# A nanobody against the UPF0235 protein E6I44_11725

Target, from a Chloroflexota bacterium: MLALRRDGERVTFTIRVTSRAAANSVGGERDGALLVRVSAPPVEGKANRAVIVLLAEALGLPKSAVRVERGTTARTKRVSVPRDAEAALQRLTK

Starting nanobody: QVQLVESGGGLVQAGGSLRLSCAASGRTDSIYNMGWFRQAPGKEREFVAAIYLIVGRTYYADSVKGRFTISRDNAKNTVYLQMNSLKPEDTAVYYCAASKRVIMGVRAEFYDYWGQGTQVTVSS

Modelled complex:
Amino acid sequence: MLALRRDGERVTFTIRVTSRAAANSVGGERDGALLVRVSAPPVEGKANRAVIVLLAEALGLPKSAVRVERGTTARTKRVSVPRDAEAALQRLTK
Amino acid sequence: QVQLVESGGGLVQAGGSLRLSCAASGRTDSIYNMGWFRQAPGKEREFVAAIYLIVGRTYYADSVKGRFTISRDNAKNTVYLQMNSLKPEDTAVYYCAASKRVIMGVRAEFYDYWGQGTQVTVSS
């Protein structure tokens, strides 16, 4: 039950990031947010870059198609991807 | 629960080919990676190949690149490992594994479900 906002050709959603994890991974949902784990430290920019790479890989997108829109320094972040990726995104929450 | 059943192992001469299959059953809509690991006697279990089920992207250990191909049948919840140009050092028990997450890691502890294994023996 991922909370999505559809904005033209993009969808925006919330992720919750765990830093310093054993591996980069994505899957599952809590309180409307997609759960993301990254090995990168919670240091300015590093976690966001790892999130972008991971979601691009998981959704089959180029990195430039994944944007961190808000919460660039917070554990809870707003992210957008192309609308065409919505079905793949929904599958990650199961 | 997810159950994984491997098949297709056997004895083959060096330079030959085998195709392994792994059929998944149960709650298969909750798995996102499937892959193959192998373990030779006296060695640690090592990664062979994986496929991300949502987008179909594939990954291979350097030792098998160009010789092995992982693929899937979307309709059958089945993953295949086509093994060509087999060498005696490919001799091992091959295990199918599956994960409840998309994981950018090749370590066995990141996989949640395992099959029983199928023996592949490559003779000189």
């Amino acid at each position: 039950m991922l909370a999505l906002r559809r904005d033209g050709e993009r969808v925006t959603f919330t992720i919750r990031v765990t830093s310093r994890a054993a591996a980069n991974s994505v899957g599952g949902e809590r309180d409307g947010a997609l759960l993301v784990r990254v090995s990168a430290p919670p240091v300015e920019g590093k976690a966001n870059r790892a999130v972008i790479v991971l979601l691009a890989e998981a959704l089959g997108l180029p990195k430039s198609a994944v944007r961190v829109e808000r919460g660039t320094t917070a554990r809870t972040k707003r992210v957008s991807v192309p609308r065409d990726a919505e079905a793949a995104l929904q599958r990650l929450t199961k | 629960q997810v159950q994984l059943v491997e098949s297709g192992g056997g004895l083959v001469q060096a330079g030959g080919s085998l195709r392994l299959s792994c059929a998944a059953s149960g709650r298969t809509d909750s798995i996102y990676n499937m892959g193959w690991f192998r373990q030779a006697p006296g060695k640690e279990r090592e990664f062979v190949a994986a496929i991300y089920l949502i987008v179909g992207r594939t990954y291979y250990a350097d030792s098998v690149k160009g010789r092995f191909t992982i693929s899937r049948d979307n309709a059958k919840n089945t993953v295949y490992l086509q093994m060509n140009s087999l060498k005696p050092e490919d001799t091992a028990v091959y295990y199918c594994a599956a994960s409840k997450r998309v994981i950018m890691g090749v370590r066995a502890e990141f996989y949640d479900y395992w099959g029983q294994g199928t023996q592949v023996t490559v003779s000189s």

The site spans the target's loop at Ala22–Asn24, strand residues Ser25–Gly27 and Arg37, and helical patches around Glu57 and Arg91. Numbering is sequential along each chain, with no antibody scheme. All structures and outcomes here are computed, not measured. Each mutant is made from, and compared with, the template, the best design so far.

## Contacts across the three CDRs

Mutant 1 combines R57Q and V102K. Binder Arg57 forms a salt bridge with target Glu57, while Val102 pairs backbones with target Val26 and rests against it and Ala58. The edits likely make a looser binder. No reliable pose emerges; the lost charge pair or a lysine in nonpolar surroundings could be responsible.

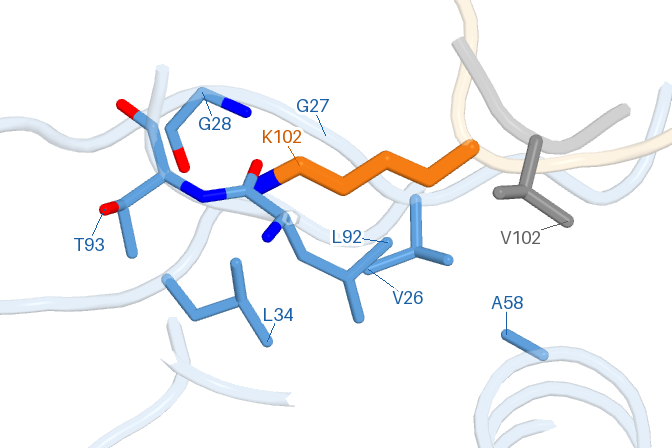
V102K overlaid on the template's pose near target Val26, Ala58 and Leu92, with the old side chain gray, the new one orange and the target blue. Only one of the repeated predictions is pictured each time, with dashes for its possible hydrogen bonds; the text follows the consensus of the predictions, so the two can differ.

Mutant 2 carries D29Y, I54L and V102I. Besides Val102, it replaces Asp29, which grazes target Lys94, and Ile54, which lies against target Ala88, Arg91 and Leu92. It is predicted to bind more loosely. The model cannot place it with confidence, so no contact explains the loss.

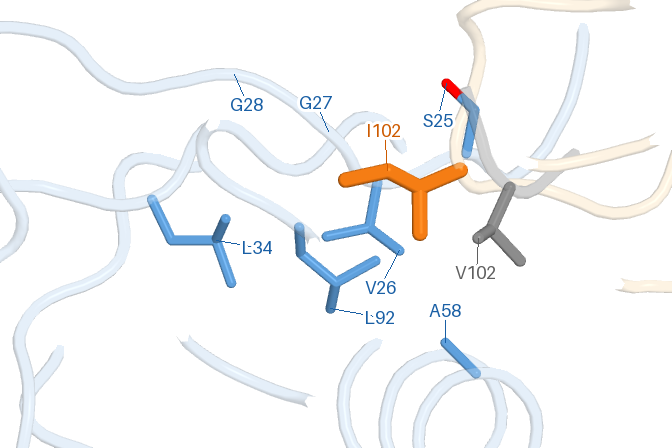
V102I overlaid on the template's pose near target Val26, Ala58 and Leu92.

Mutant 3 carries Y32F, R57Y and R101K. Tyr32 contacts target Arg91, Leu92 and Lys94, hydrogen-bonding to the backbone of Arg91 and Lys94. Arg57 pairs with target Glu57, and Arg101 lies on target Ser25 and Arg37. The predicted hold loosens. The pose is uncertain, and with three polar groups altered, no single edit can be blamed.

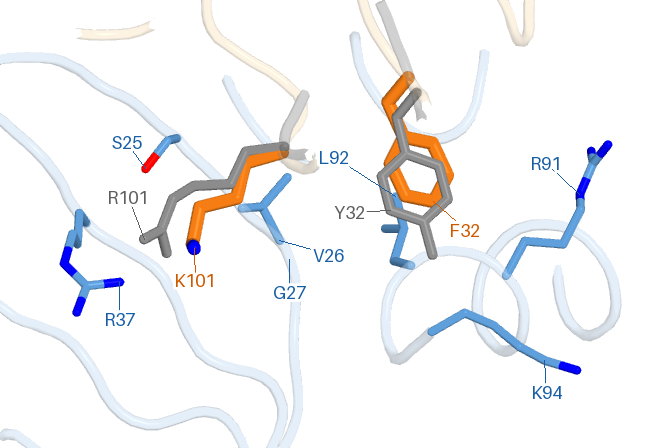
Y32F and R101K with target Ser25, Arg37, Arg91 and Lys94.

Mutant 4 carries D29S, R57S and Y59V. Asp29 is marginal, but Arg57 and Tyr59 both bond to target Glu57. The modelled grip is looser than before, with no dependable pose. Removing both partners of that glutamate may be the cost.

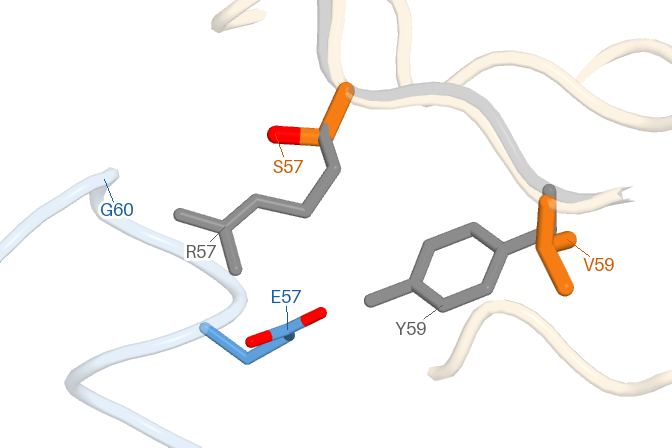
R57S and Y59V overlaid on the template's pose beside target Glu57 and Gly60.

Mutant 5 is V55I, enlarging a side chain that touches target Leu59. This likely weakens binding. No convincing pose is found, leaving it unclear why one extra carbon matters.

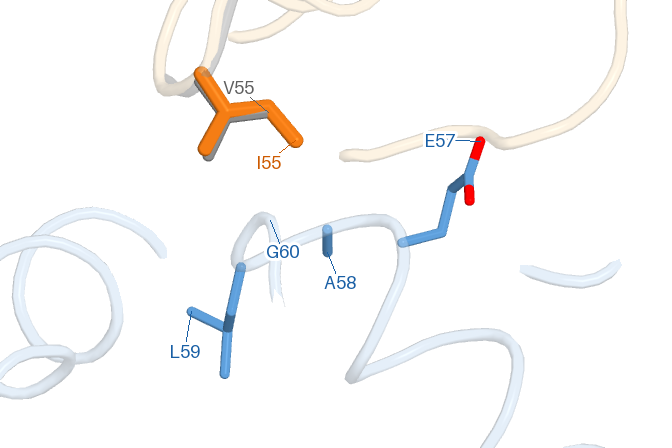
V55I overlaid on the template's pose near target Ala58, Leu59 and Gly60.

## The helical patches

Mutant 6 carries Y32N, Y52I and S99A. Tyr32 covers target Arg91, Leu92 and Lys94, Tyr52 brushes target Glu57, and Ser99 has no steady contact. It is predicted to bind far more tightly and becomes the template. Asn32 hydrogen-bonds to Arg91, Ile52 skims Glu57 and Ala58, and Ala99 still makes no lasting contact. Binder Ile31 gains a backbone hydrogen bond to Arg91, Val55 reaches Ala58, and Arg101 bonds to the Ser25 backbone, although Ile54 leaves Leu92. Shedding two bulky rings may let the loops settle better, but the edits share the credit.

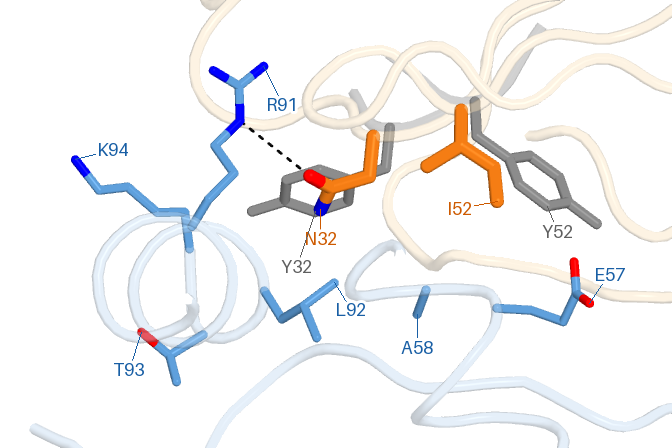
Y32N and Y52I with target Glu57, Ala58, Arg91 and Leu92.

Mutant 7, R57K, swaps the arginine bridging to target Glu57 for another cation. The predicted hold is about unchanged, and the template stays. Lys57 still lies against Glu57 without the salt bridge, suggesting that the bridge adds little here.

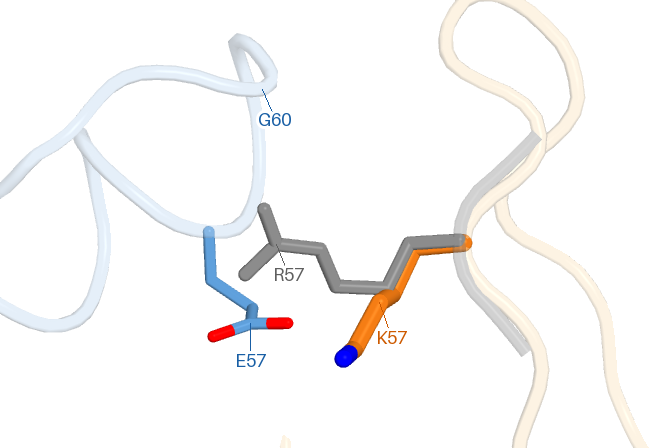
R57K beside target Glu57 and Gly60.

Mutant 8, I54A, trims a side chain resting on target Ala88 and Arg91. Its computed grip is tighter, and it becomes the template. Ala54 keeps only Ala88, while binder Asn32 gains contact with target Leu92. The smaller residue probably lets CDR1 sit closer to this helix.

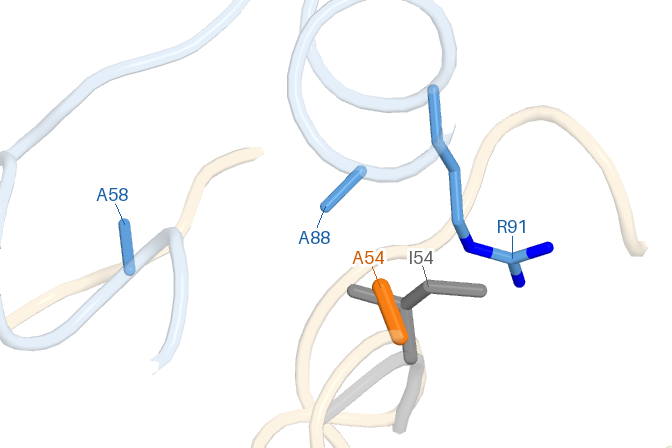
I54A with target Ala58, Ala88 and Arg91.

## The Ala22–Asn24 loop and the helix edges

Mutant 9 carries D29E, I31L and F110T. Asp29 grazes target Lys94, Ile31 bonds through its backbone to target Arg91, and Phe110 covers target Ala22 and Ala23. The result is likely a looser binder. Glu29 and Leu31 preserve their contacts, but Thr110 hardly reaches Ala23. Losing the ring's cover over the alanines is the most plausible cause.

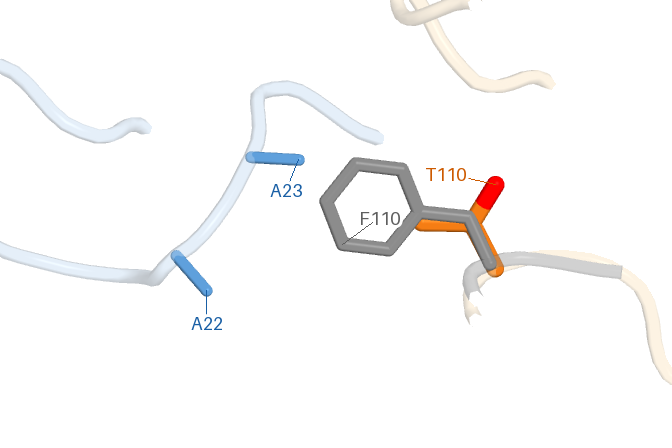
F110T beside target Ala22 and Ala23.

Mutant 10, G105L, adds a side chain where glycine only brushes target Asn24. It is predicted to bind far more loosely. Leu105 does contact target Ala23, so the contacts leave the loss unexplained; a bulky, nonpolar group may disturb this part of CDR3.

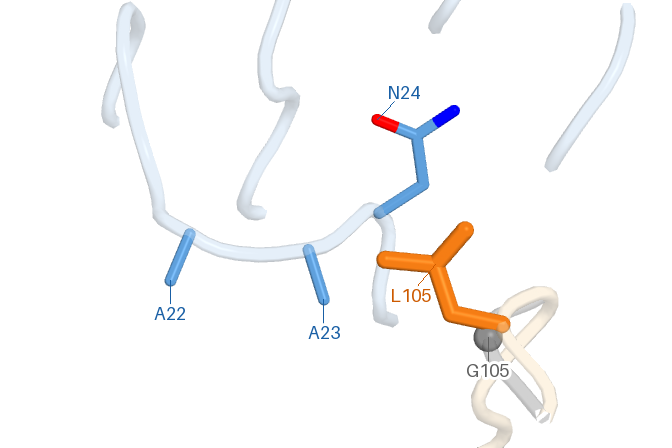
G105L beside target Ala22, Ala23 and Asn24.

Mutant 11 combines N33Q and V55I. Asn33 has no steady contact, and Val55 now touches target Ala58, Leu59 and Gly60. The predicted hold tightens, making this the template. Gln33 makes no lasting contact, Ile55 keeps only Leu59, and binder Ile103 leaves target Ser25, so the contacts do not explain the gain. V55I alone hurt the starting design, so either Gln33 or the intervening edits may make the difference.

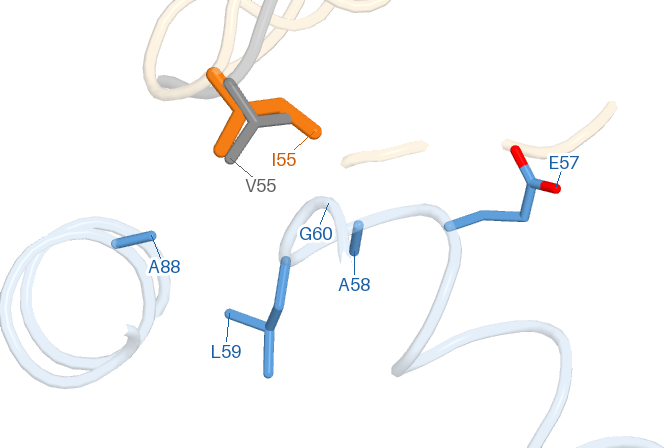
V55I with target Ala58, Leu59 and Gly60.

Mutant 12, Y59K, replaces a tyrosine that hydrogen-bonds to target Glu57. The modelled grip is about the same, and the template stays. Lys59 finds no steady partner, so the bond appears dispensable while binder Arg57 remains.

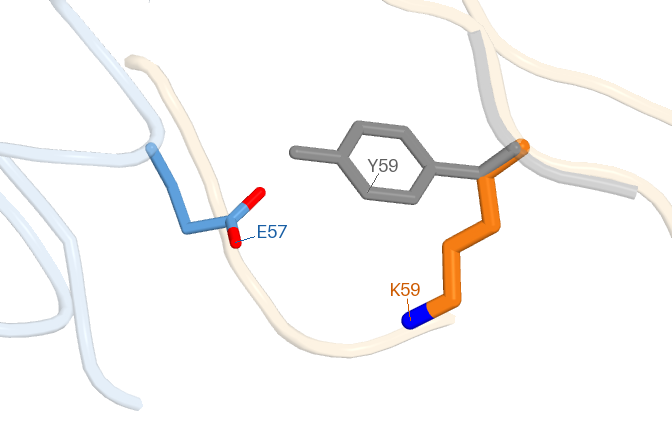
Y59K near target Glu57.

## The strand and its flanking contacts

Mutant 13 combines R101L and V102G. Arg101 now lies across target Ser25–Gly27 and Arg37, hydrogen-bonding to Ser25 and the backbones of Ser25, Gly27 and Leu35. Val102 pairs backbones with target Val26 and touches Ala58 and Leu92. The edits likely make a much looser binder, with no trustworthy pose. Leucine cannot supply arginine's side-chain hydrogen bonds, and glycine gives up nonpolar contact while adding flexibility; either could unseat CDR3.

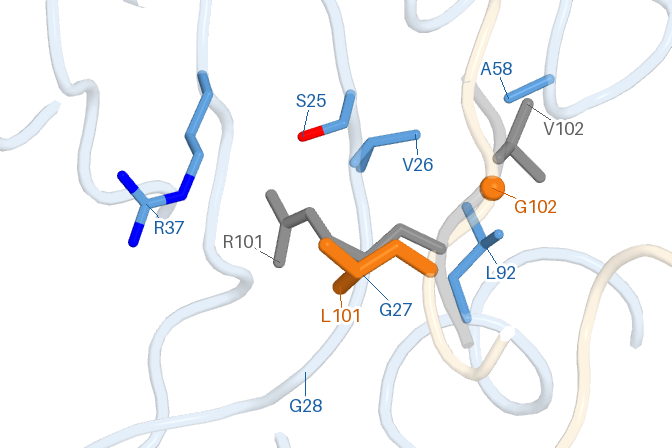
R101L and V102G with target Ser25, Val26, Gly27, Arg37, Ala58 and Leu92.

Mutant 14 combines I31E and I55D. Ile31 bonds through its backbone to target Arg91, and Ile55 rests on target Leu59. Predicted binding is far looser, and the model settles on no pose. An aspartate facing leucine, close to the acidic target Glu57, is a likely liability, though Glu31 may contribute.

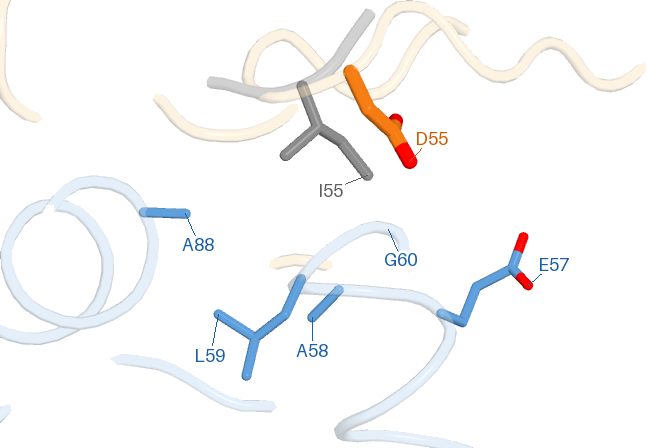
I55D near target Glu57, Ala58 and Leu59.

Mutant 15 carries M34S, G105D and A108P, at three positions without steady target contact. The predicted hold tightens, and this becomes the template. Ser34 and Pro108 stay off the target, Asp105 meets target Ala23, and binder Arg107 gains a hydrogen bond to the Ala22 backbone. Proline may stiffen CDR3 in a useful shape, but no edit is isolated. Leu105 also reached Ala23, so that contact alone is unlikely to explain the gain.

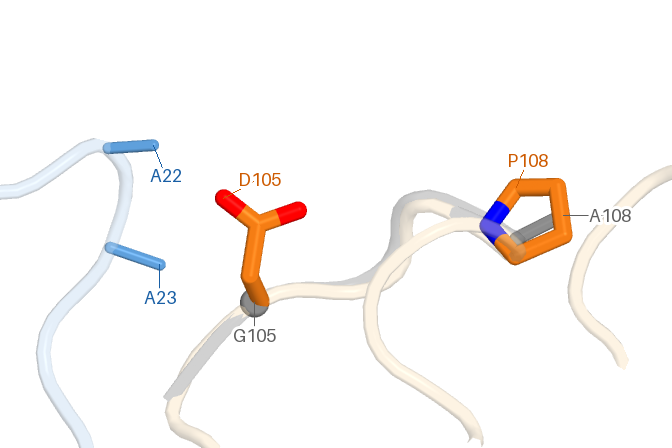
G105D and A108P near target Ala22 and Ala23.

Mutant 16 carries I55L, R101Y and F110P. Ile55 touches target Leu59, Arg101 bonds to target Ser25 and lies along the strand, and Phe110 covers target Ala22 and Ala23. The computed grip is far looser. Leu55 keeps Leu59, but Tyr101 loses Ser25 while retaining Val26, Gly27 and Arg37, and Pro110 touches only Ala23. Binder Val102 gains contact with Val26, while Asn32 loses Arg91 and Leu92. Weakening two CDR3 contacts may shift the whole binder, outweighing any relief of the repulsion between Arg101 and target Arg37.

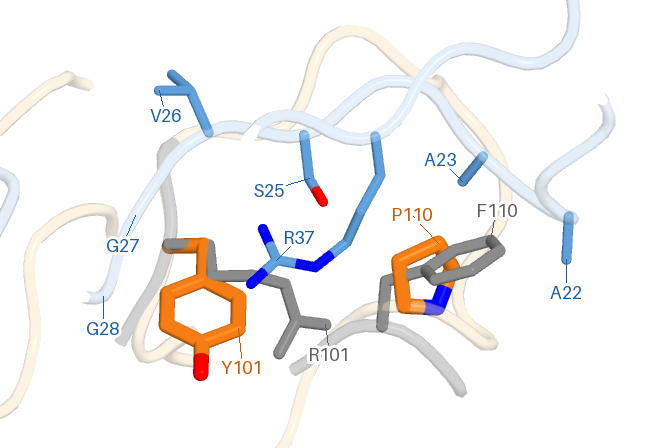
R101Y and F110P with target Ala22, Ala23, Ser25–Gly27 and Arg37.

## What the target wants

The best design is mutant 15, which carries Y32N, N33Q, M34S, Y52I, I54A, V55I, S99A, G105D and A108P. It has a confidently modelled interface and is predicted to bind far more tightly than the start.

Its sequence: QVQLVESGGGLVQAGGSLRLSCAASGRTDSINQSGWFRQAPGKEREFVAAIILAIGRTYYADSVKGRFTISRDNAKNTVYLQMNSLKPEDTAVYYCAAAKRVIMDVRPEFYDYWGQGTQVTVSS

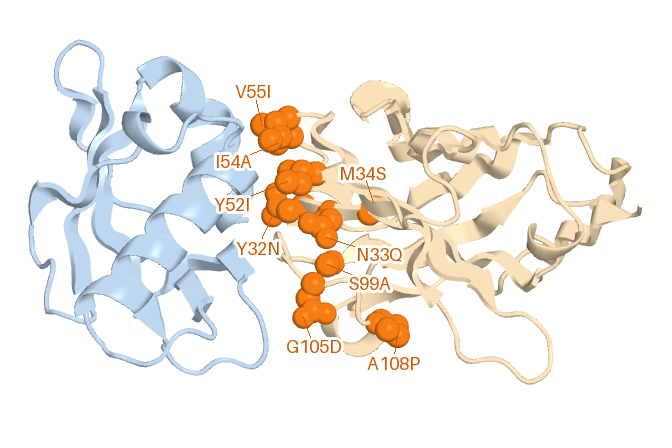
The whole final complex, with the target pale blue, the binder pale orange and side chains that differ from the start as orange spheres.

The predictions favor a CDR3 whose backbone pairs with target Val26 and Asn24 through Val102 and Met104, with Met104 also lying on Leu54 and Glu57. They favor a long hydrogen-bond donor, Arg101, along the strand despite nearby Arg37, nonpolar Val102 against Ala58 and Leu92, and an aromatic Phe110 over Ala22 and Ala23. The evidence for positions 101, 102 and 110 comes only from combined edits.

At the helices, they favor compact residues: polar Asn32 at target Arg91 and Ala54 at Ala88, along with nonpolar Ile55 at Leu59 in the later templates. Near target Glu57, lysine is tolerated at binder position 57 or 59, tested separately. They argue against leucine at 105, and more tentatively against an acid at 55, lysine or glycine at 102, and removing both partners of Glu57.